The target is 3-hydroxyacyl-ACP dehydratase from Bacteroidales.

Target sequence: MLLNSYFEITNKVATDDGFRYSVKLNPDHEVYKGHFPGMPVCPGVCSTQMIRECIQEATGVKLLISELKQVKFSSLITPNENPNLDIVFSLSDEGDSYKTKCTIESGDTTFLTLKGELKKMQ

Starting nanobody, numbered sequentially along the chain: QVQLVESGGGLVQAGGSLRLSCTASGRISDQFIFAWFRQAPGKEREFLATVLNNSGRAYYMDSVKGRFTISRDKGKNTVYLQMDSLKPEDTAVYYCTAADFGYLLFEYWGQGTQVTVSS

Modelled complex:
Amino acid sequence: MLLNSYFEITNKVATDDGFRYSVKLNPDHEVYKGHFPGMPVCPGVCSTQMIRECIQEATGVKLLISELKQVKFSSLITPNENPNLDIVFSLSDEGDSYKTKCTIESGDTTFLTLKGELKKMQ
Amino acid sequence: QVQLVESGGGLVQAGGSLRLSCTASGRISDQFIFAWFRQAPGKEREFLATVLNNSGRAYYMDSVKGRFTISRDKGKNTVYLQMDSLKPEDTAVYYCTAADFGYLLFEYWGQGTQVTVSS
């Protein structure tokens, strides 16, 4: 679980079909000792887990990423330079799952775009 | 499944310049990052710079920013490290490496190329 260790949620706003979550990264997190000493860089799998955790917070439902489509990493997330991010996602409730389109951004910079599906856990 | 071969190392006087090349072959993903590391005798391997394969966007350690430039030619699957204003402290074996952006685990390494900067 990355929430309150790797990142914290600083704001959330509902949108027409989803949410905008504002988050603050912890540049001193232990994961950065391996990625990279002297220049923290967020691994893509940590970014996708952070997205899942924000969607879980928004829905109140435990979720498992069941499919990732169209994951595009366009910029490195460097928490020393960009500690404050917006995670913007839409949700479509499919019954047993949510389909999502998600962007991680800061100002005019886009770091990641993603389409995926998260299965609801019983 | 990816092979990396460095070239361009050698002996150079302080203040001089070298351009290292790294040719990648095999299954090259748009989601790779390429990086240069160096290792001086008796020291740990040091990360220097990285470049995204898809965009060419580059990132540098402060110790080399302004002196070193990483770039890539996607059409040739080749990564470059232009090194200017070289100092004796830059003497090391220089390694080219690649990682998938998702895990940032550098799985593919070249054999290294020696750079020696004389005073």
């Amino acid at each position: 679980m990355l929430l309150n260790s790797y990142f914290e949620i600083t704001n959330k706003v509902a949108t027409d079909d989803g949410f905008r979550y504002s988050v603050k990264l912890n540049p001193d997190h232990e994961v950065y000792k391996g990625h990279f000493p002297g220049m923290p860089v967020c691994p893509g799998v940590c970014s996708t887990q952070m997205i899942r955790e924000c969607i879980q917070e928004a829905t109140g439902v435990k979720l498992l990423i069941s499919e990732l489509k169209q994951v595009k990493f366009s910029s490195l997330i460097t928490p020393n330079e960009n500690p404050n991010l917006d995670i913007v996602f839409s949700l479509s409730d499919e019954g047993d799952s949510y389909k999502t389109k998600c962007t991680i951004e800061s100002g005019d910079t886009t770091f990641l775009t993603l389409k995926g599906e998260l299965k609801k856990m019983q | 499944q990816v092979q990396l071969v460095e070239s361009g190392g050698g002996l150079v006087q302080a203040g001089g310049s070298l351009r290292l090349s790294c040719t990648a072959s095999g299954r090259i993903s748009d989601q790779f990052i390429f990086a240069w590391f160096r290792q001086a005798p008796g020291k740990e391997r040091e990360f220097l710079a990285t470049v995204l394969n898809n965009s060419g966007r580059a990132y540098y350690m402060d110790s080399v920013k302004g002196r070193f430039t990483i770039s890539r030619d996607k059409g040739k699957n080749t990564v470059y490290l232009q090194m200017d204003s070289l100092k004796p402290e830059d003497t090391a074996v220089y390694y080219c490496t690649a990682a998938d952006f998702g895990y940032l685990l550098f799985e593919y390494w070249g054999q290294g190329t020696q750079v020696t900067v004389s005073s």

All structures and binding outcomes here are computed predictions, not laboratory measurements.

## Mutant 1: positions 52 and 55

The binder's CDR2 takes valine in place of Leu52, which rests against the target's Ser75 and Leu76, and lysine in place of Ser55, which grazes target Ser74. The mutant ranks far worse than its parent, the starting design. Val52 reaches only Leu76, Lys55 finds no lasting partner, and binder Asn54 and Arg57 lose their hydrogen bonds to the target. Either substitution could be unsettling the loop.

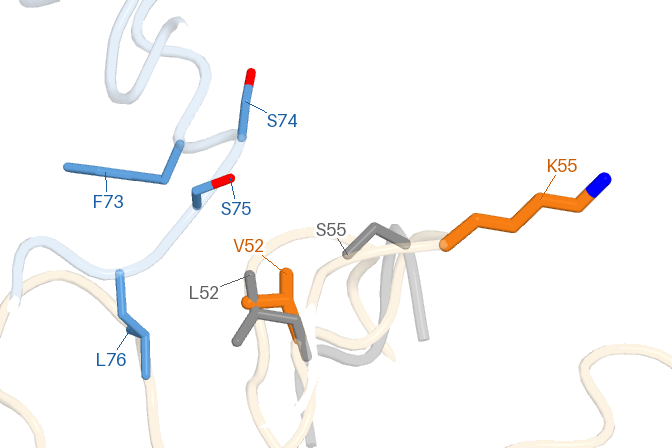
Valine in place of Leu52 and lysine in place of Ser55, with old side chains gray, new ones orange and target Phe73 to Leu76 blue. Only one of the repeated predictions is pictured each time, with dashes for its possible hydrogen bonds; the discussion ignores those that don't recur across predictions.

## Mutant 2: positions 55 and 101

Asparagine goes in place of Ser55, beside target Ser74, and leucine in place of CDR3's Phe101, which touches target Phe73 and Leu76 and shares a backbone hydrogen bond with Gly44. This ranks better and becomes the parent. Leu101 keeps the Gly44 and Phe73 contacts, while Asn55 adds a hydrogen bond to the Ser74 backbone. That bond may help, though neither substitution is tested alone.

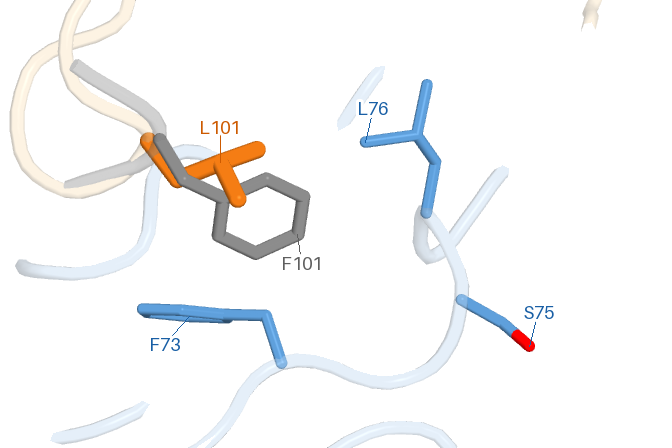
Leucine in place of Phe101, near target Phe73, Ser75 and Leu76.

## Mutant 3: position 32

CDR1 receives tryptophan in place of Phe32, which has no stable contact with the target. The ranking is essentially unchanged, and the parent stays. Trp32 makes no stable contact either, probably explaining the indifference.

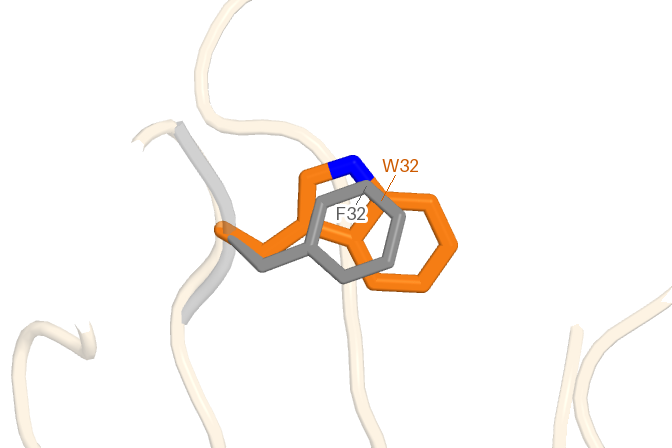
Tryptophan in place of Phe32, with no target residue close enough to draw.

## Mutant 4: positions 50 and 52

Asparagine in place of Thr50, which brushes target Met39 and Leu76, accompanies valine in place of Leu52, which meets Ser75 and Leu76. Predicted binding is far weaker. The binder cannot be placed reliably, so contacts offer no explanation, although Val52 is a suspect shared with the first mutant.

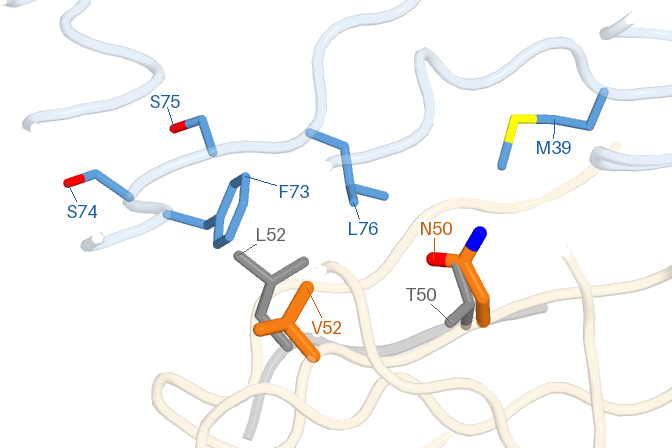
Asparagine in place of Thr50 and valine in place of Leu52, near target Met39, Ser75 and Leu76.

## Mutant 5: position 103

Glycine stands in place of Tyr103, which lies against target Val45 and hydrogen-bonds through its backbone to His35. It ranks far worse. Gly103 only skims target Gly44 and Val45, binder Gly102 loses its bond to Gly44, and binder Gln31 and Leu104 lose some packing. Removing the ring probably both uncovers Val45 and loosens CDR3.

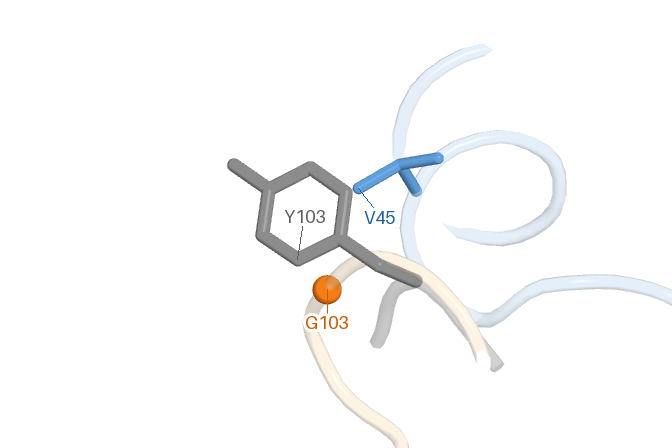
Glycine in place of Tyr103, beside target Val45.

## Mutant 6: positions 59 and 101

Methionine goes in place of Tyr59, which touches target Met39, Leu76 and Thr78 and hydrogen-bonds to the Leu76 backbone. Serine goes in place of Leu101, at target Gly44 and Phe73. The mutant is predicted to bind much more weakly. Only the Leu76 bond disappears, suggesting that tyrosine's hydroxyl matters, though a small polar serine may also suit Phe73 poorly.

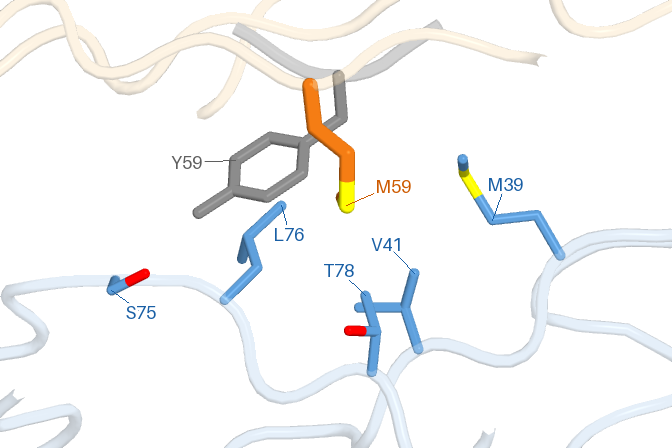
Methionine in place of Tyr59, near target Met39, Leu76 and Thr78.

## Mutant 7: positions 53 and 57

This mutant has tryptophan in place of Asn53, which lacks a steady partner, and lysine in place of Arg57, which touches and hydrogen-bonds to target Ser75. Predicted binding tightens, and both substitutions carry forward. Lys57 preserves arginine's contacts, Trp53 gains none, and binder Leu52 now also reaches target Ser74. A subtle shift of CDR2 may be responsible.

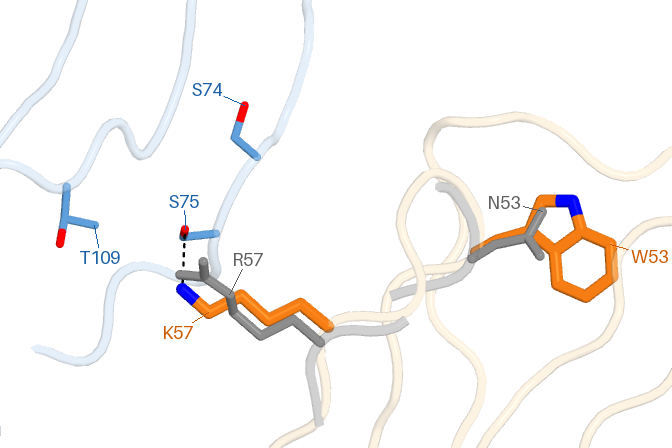
Tryptophan in place of Asn53 and lysine in place of Arg57, near target Ser74, Ser75 and Thr109.

## Mutant 8: positions 52 and 55

Tryptophan in place of Leu52, which spans target Ser74 to Leu76, joins threonine in place of Asn55, which bonds to the Ser74 backbone. The pair ranks far worse. No trustworthy pose emerges, so crowding by the bulky indole is only a guess.

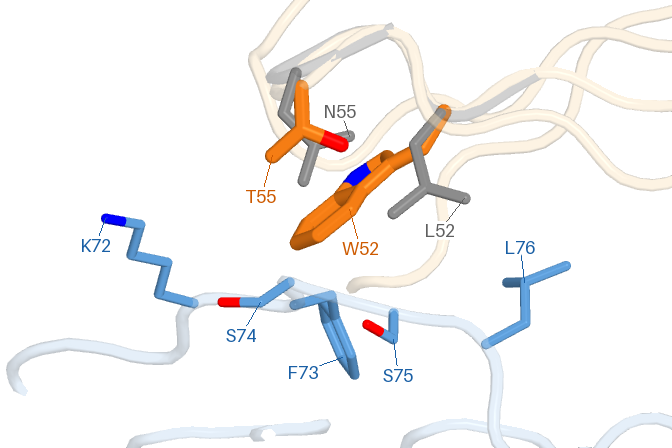
Tryptophan in place of Leu52 and threonine in place of Asn55, laid onto the parent's pose beside target Lys72 to Leu76.

## Mutant 9: positions 104 and 106

Glutamate goes in place of Leu104, which nestles among target His35, Val41 and Pro43 and bonds to His35 through its backbone. Aspartate goes in place of Phe106, which leans on target Phe36. Binding is expected to be far weaker. Glu104 touches only target Val45, Asp106 disengages, and binder Gly102 loses its backbone bonds to target Gly44 and Val45. Charged groups are probably costly to bury on this largely nonpolar surface.

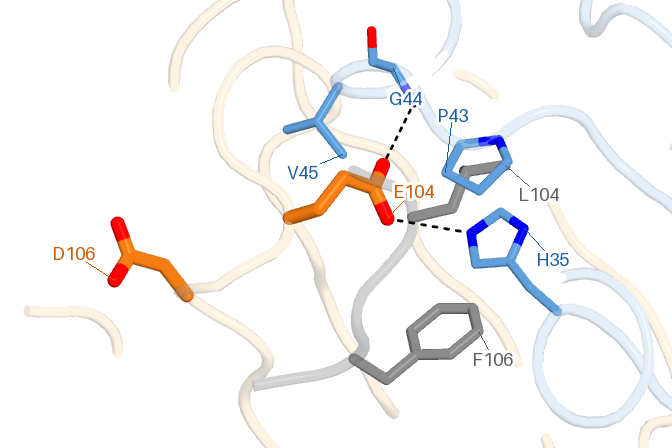
Glutamate in place of Leu104 and aspartate in place of Phe106, near target His35, Pro43 and Val45, with the parent laid onto the new pose.

## Mutant 10: positions 101 and 104

Proline in place of Leu101, at target Gly44 and Phe73, comes with isoleucine in place of Leu104, at His35, Val41 and Pro43. The result ranks worse. Both positions keep their partners, and Ile104 adds target Phe36, so the contacts do not explain the decline.

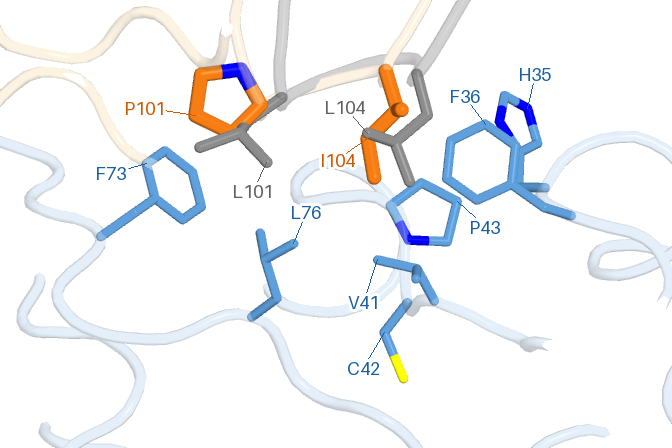
Proline in place of Leu101 and isoleucine in place of Leu104, near target His35, Phe36, Pro43 and Phe73.

## Mutant 11: positions 55 and 104

Here tyrosine is in place of Asn55, the partner of target Ser74, and asparagine in place of Leu104, which contacts target His35, Val41 and Pro43. Modelled binding weakens greatly. Tyr55 lies on target Phe73 and Ser74. Asn104 leaves His35, touching Pro43 and Val45 and bonding to the backbone of target Gly44, which loses its bond to binder Gly102. Losing leucine's hydrophobic anchor plausibly displaces CDR3.

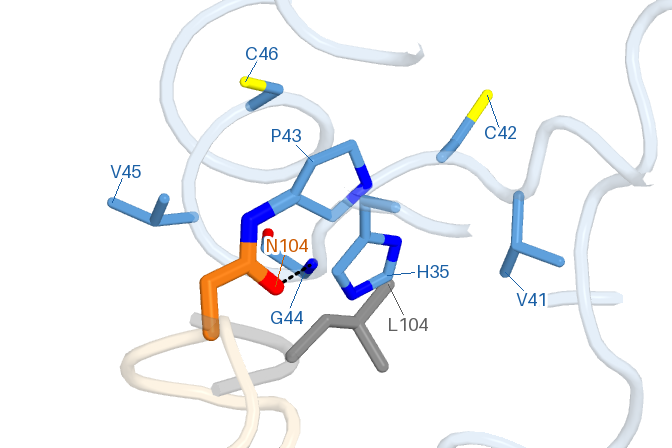
Asparagine in place of Leu104, near target His35, Pro43, Gly44 and Val45.

## Mutant 12: positions 52 and 104

The binder takes isoleucine in place of Leu52, along target Ser74 to Leu76, and proline in place of Leu104, at target His35, Val41 and Pro43. It ranks far worse. Ile52 misses Ser74, Pro104 touches only target Val45, and binder Gly102 loses both backbone bonds. Proline's rigid ring and missing backbone NH may prevent the His35 bond, though Ile52 could contribute to the drop.

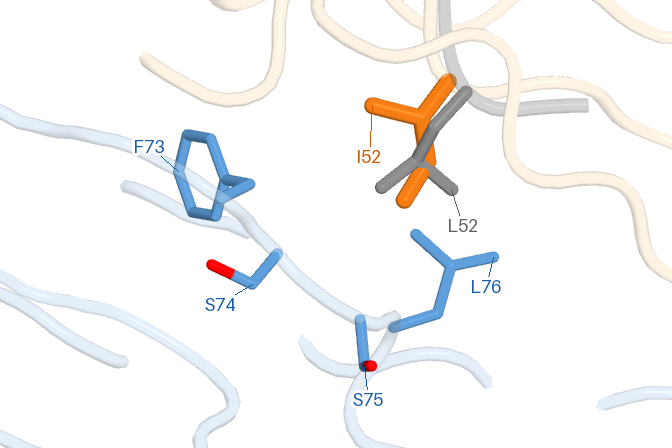
Isoleucine in place of Leu52, beside target Phe73 to Leu76.

## Mutant 13: positions 52 and 101

Histidine in place of Leu52, which covers target Ser74 to Leu76, is paired with glutamate in place of Leu101, which meets target Gly44 and Phe73. The prediction is for much weaker binding. The pose is too uncertain to interpret, but polar side chains may be unwelcome beside Leu76 and Phe73.

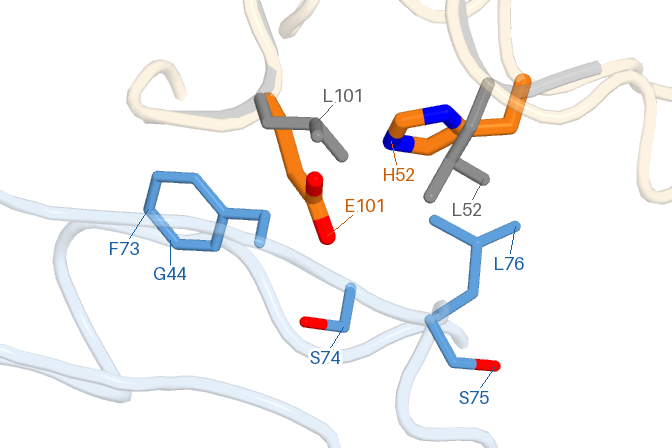
Histidine in place of Leu52 and glutamate in place of Leu101, near target Gly44, Phe73 and Leu76.

## Mutant 14: positions 104 and 105

Tyrosine goes in place of Leu104, against target His35, Val41 and Pro43, and histidine in place of Leu105, which has no regular contact. This mutant ranks worse. His105 stays unengaged, while Tyr104 touches target His35, Pro43 and Val45 without the His35 bond. Binder Gly102 loses both backbone bonds, perhaps because the larger ring lifts the loop.

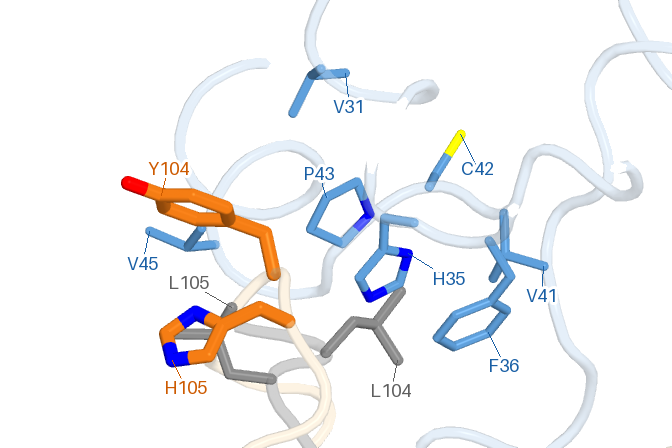
Tyrosine in place of Leu104 and histidine in place of Leu105, near target His35, Pro43 and Val45.

## Mutant 15: positions 104 and 105

Aspartate appears in place of both Leu104, at target His35, Val41 and Pro43, and the unengaged Leu105. Predicted affinity falls steeply. Asp104 retains only Pro43, Asp105 finds no partner, and binder residues 101 and 102 lose all their backbone bonds to the target. Charge again seems ill suited here.

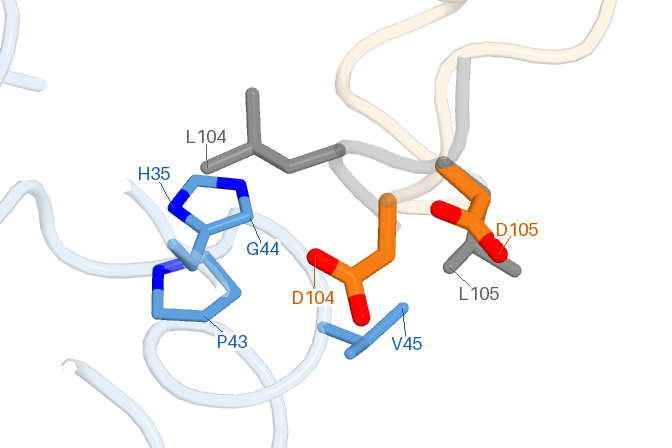
Aspartate in place of Leu104 and Leu105, near target His35 and Pro43 to Val45, with the parent laid onto the new pose.

## Mutant 16: positions 55 and 102

Tyrosine in place of Asn55, which bonds to target Ser74, accompanies valine in place of Gly102, whose backbone bonds to target Gly44 and Val45. The mutant ranks about level with the parent and is not kept. Val102 holds both bonds and adds target Phe73. Tyr55 lies on Phe73 and Ser74, but the hydrogen bonds from binder positions 54 and 55 vanish, so gains and losses may cancel. The tolerance of Tyr55 here points to Asn104 as the likelier problem in mutant 11.

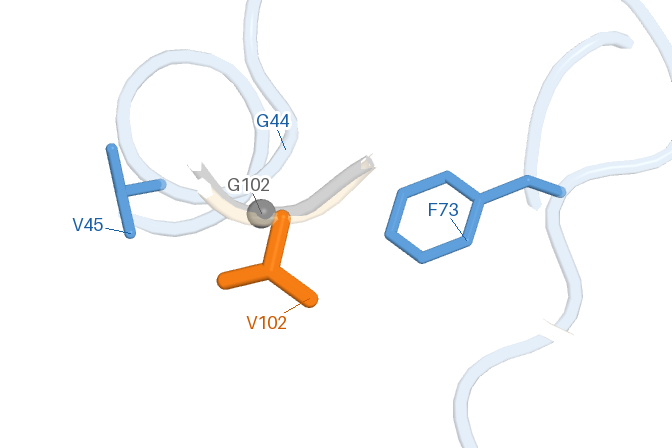
Valine in place of Gly102, near target Gly44, Val45 and Phe73.

## Mutant 17: position 102

Methionine goes in place of Gly102, which holds target Gly44 and Val45 by backbone bonds alone. The mutant is predicted to bind more tightly and is kept. Met102 retains both bonds while its side chain settles against target Gly44, Val45, Val71 and Phe73. Its long, flexible chain probably fills hydrophobic space that glycine leaves empty.

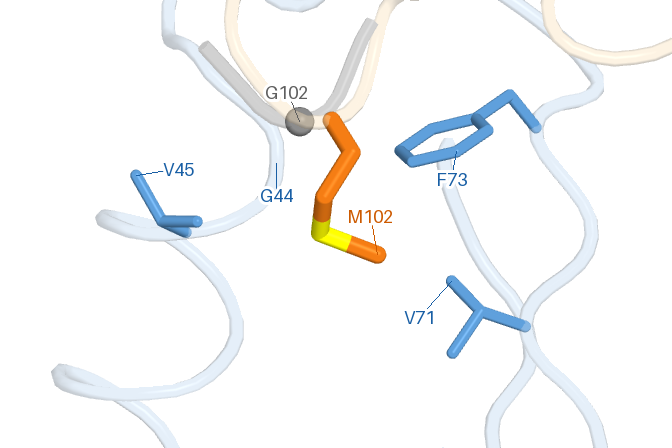
Methionine in place of Gly102, among target Gly44, Val45, Val71 and Phe73.

## The resulting design

The best design carries Trp53, Asn55, Lys57, Leu101 and Met102, and ranks far better than the start, with a confidently predicted interface.

Final sequence: QVQLVESGGGLVQAGGSLRLSCTASGRISDQFIFAWFRQAPGKEREFLATVLWNNGKAYYMDSVKGRFTISRDKGKNTVYLQMDSLKPEDTAVYYCTAADLMYLLFEYWGQGTQVTVSS

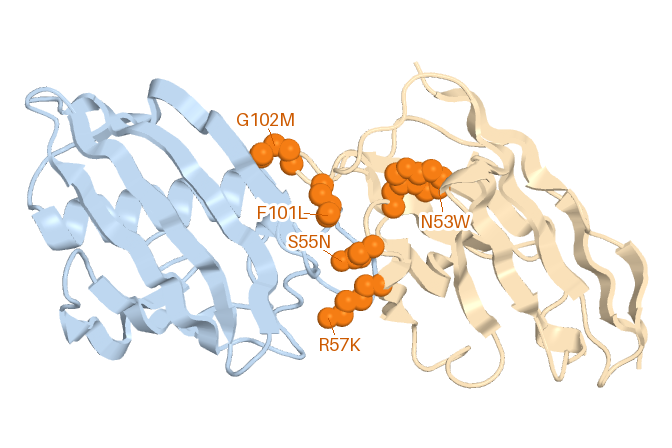
The whole final complex, with the target pale blue, the binder pale orange and side chains that differ from the start as orange spheres.

## What the target favors

The predictions favor a CDR3 whose backbone at 101 and 102 bonds to target Gly44 and Val45, surrounded by hydrophobic side chains: leucine at 101, methionine at 102, tyrosine at 103 and leucine at 104. Met102 is the only gain traced to a single substitution. Binder Phe47 and Phe106 cover target Phe36.

Along target Phe73 to Leu76, they favor leucine at binder position 52, with hydrogen-bonding side chains around it: asparagines at 54 and 55, lysine at 57 and tyrosine at 59.

They argue against glycine at 103, acidic residues in this stretch of CDR3, and replacing Leu52 or Leu104. Every mutant altering either leucine ranks worse or far worse, even with isoleucine, although each also carries a second substitution.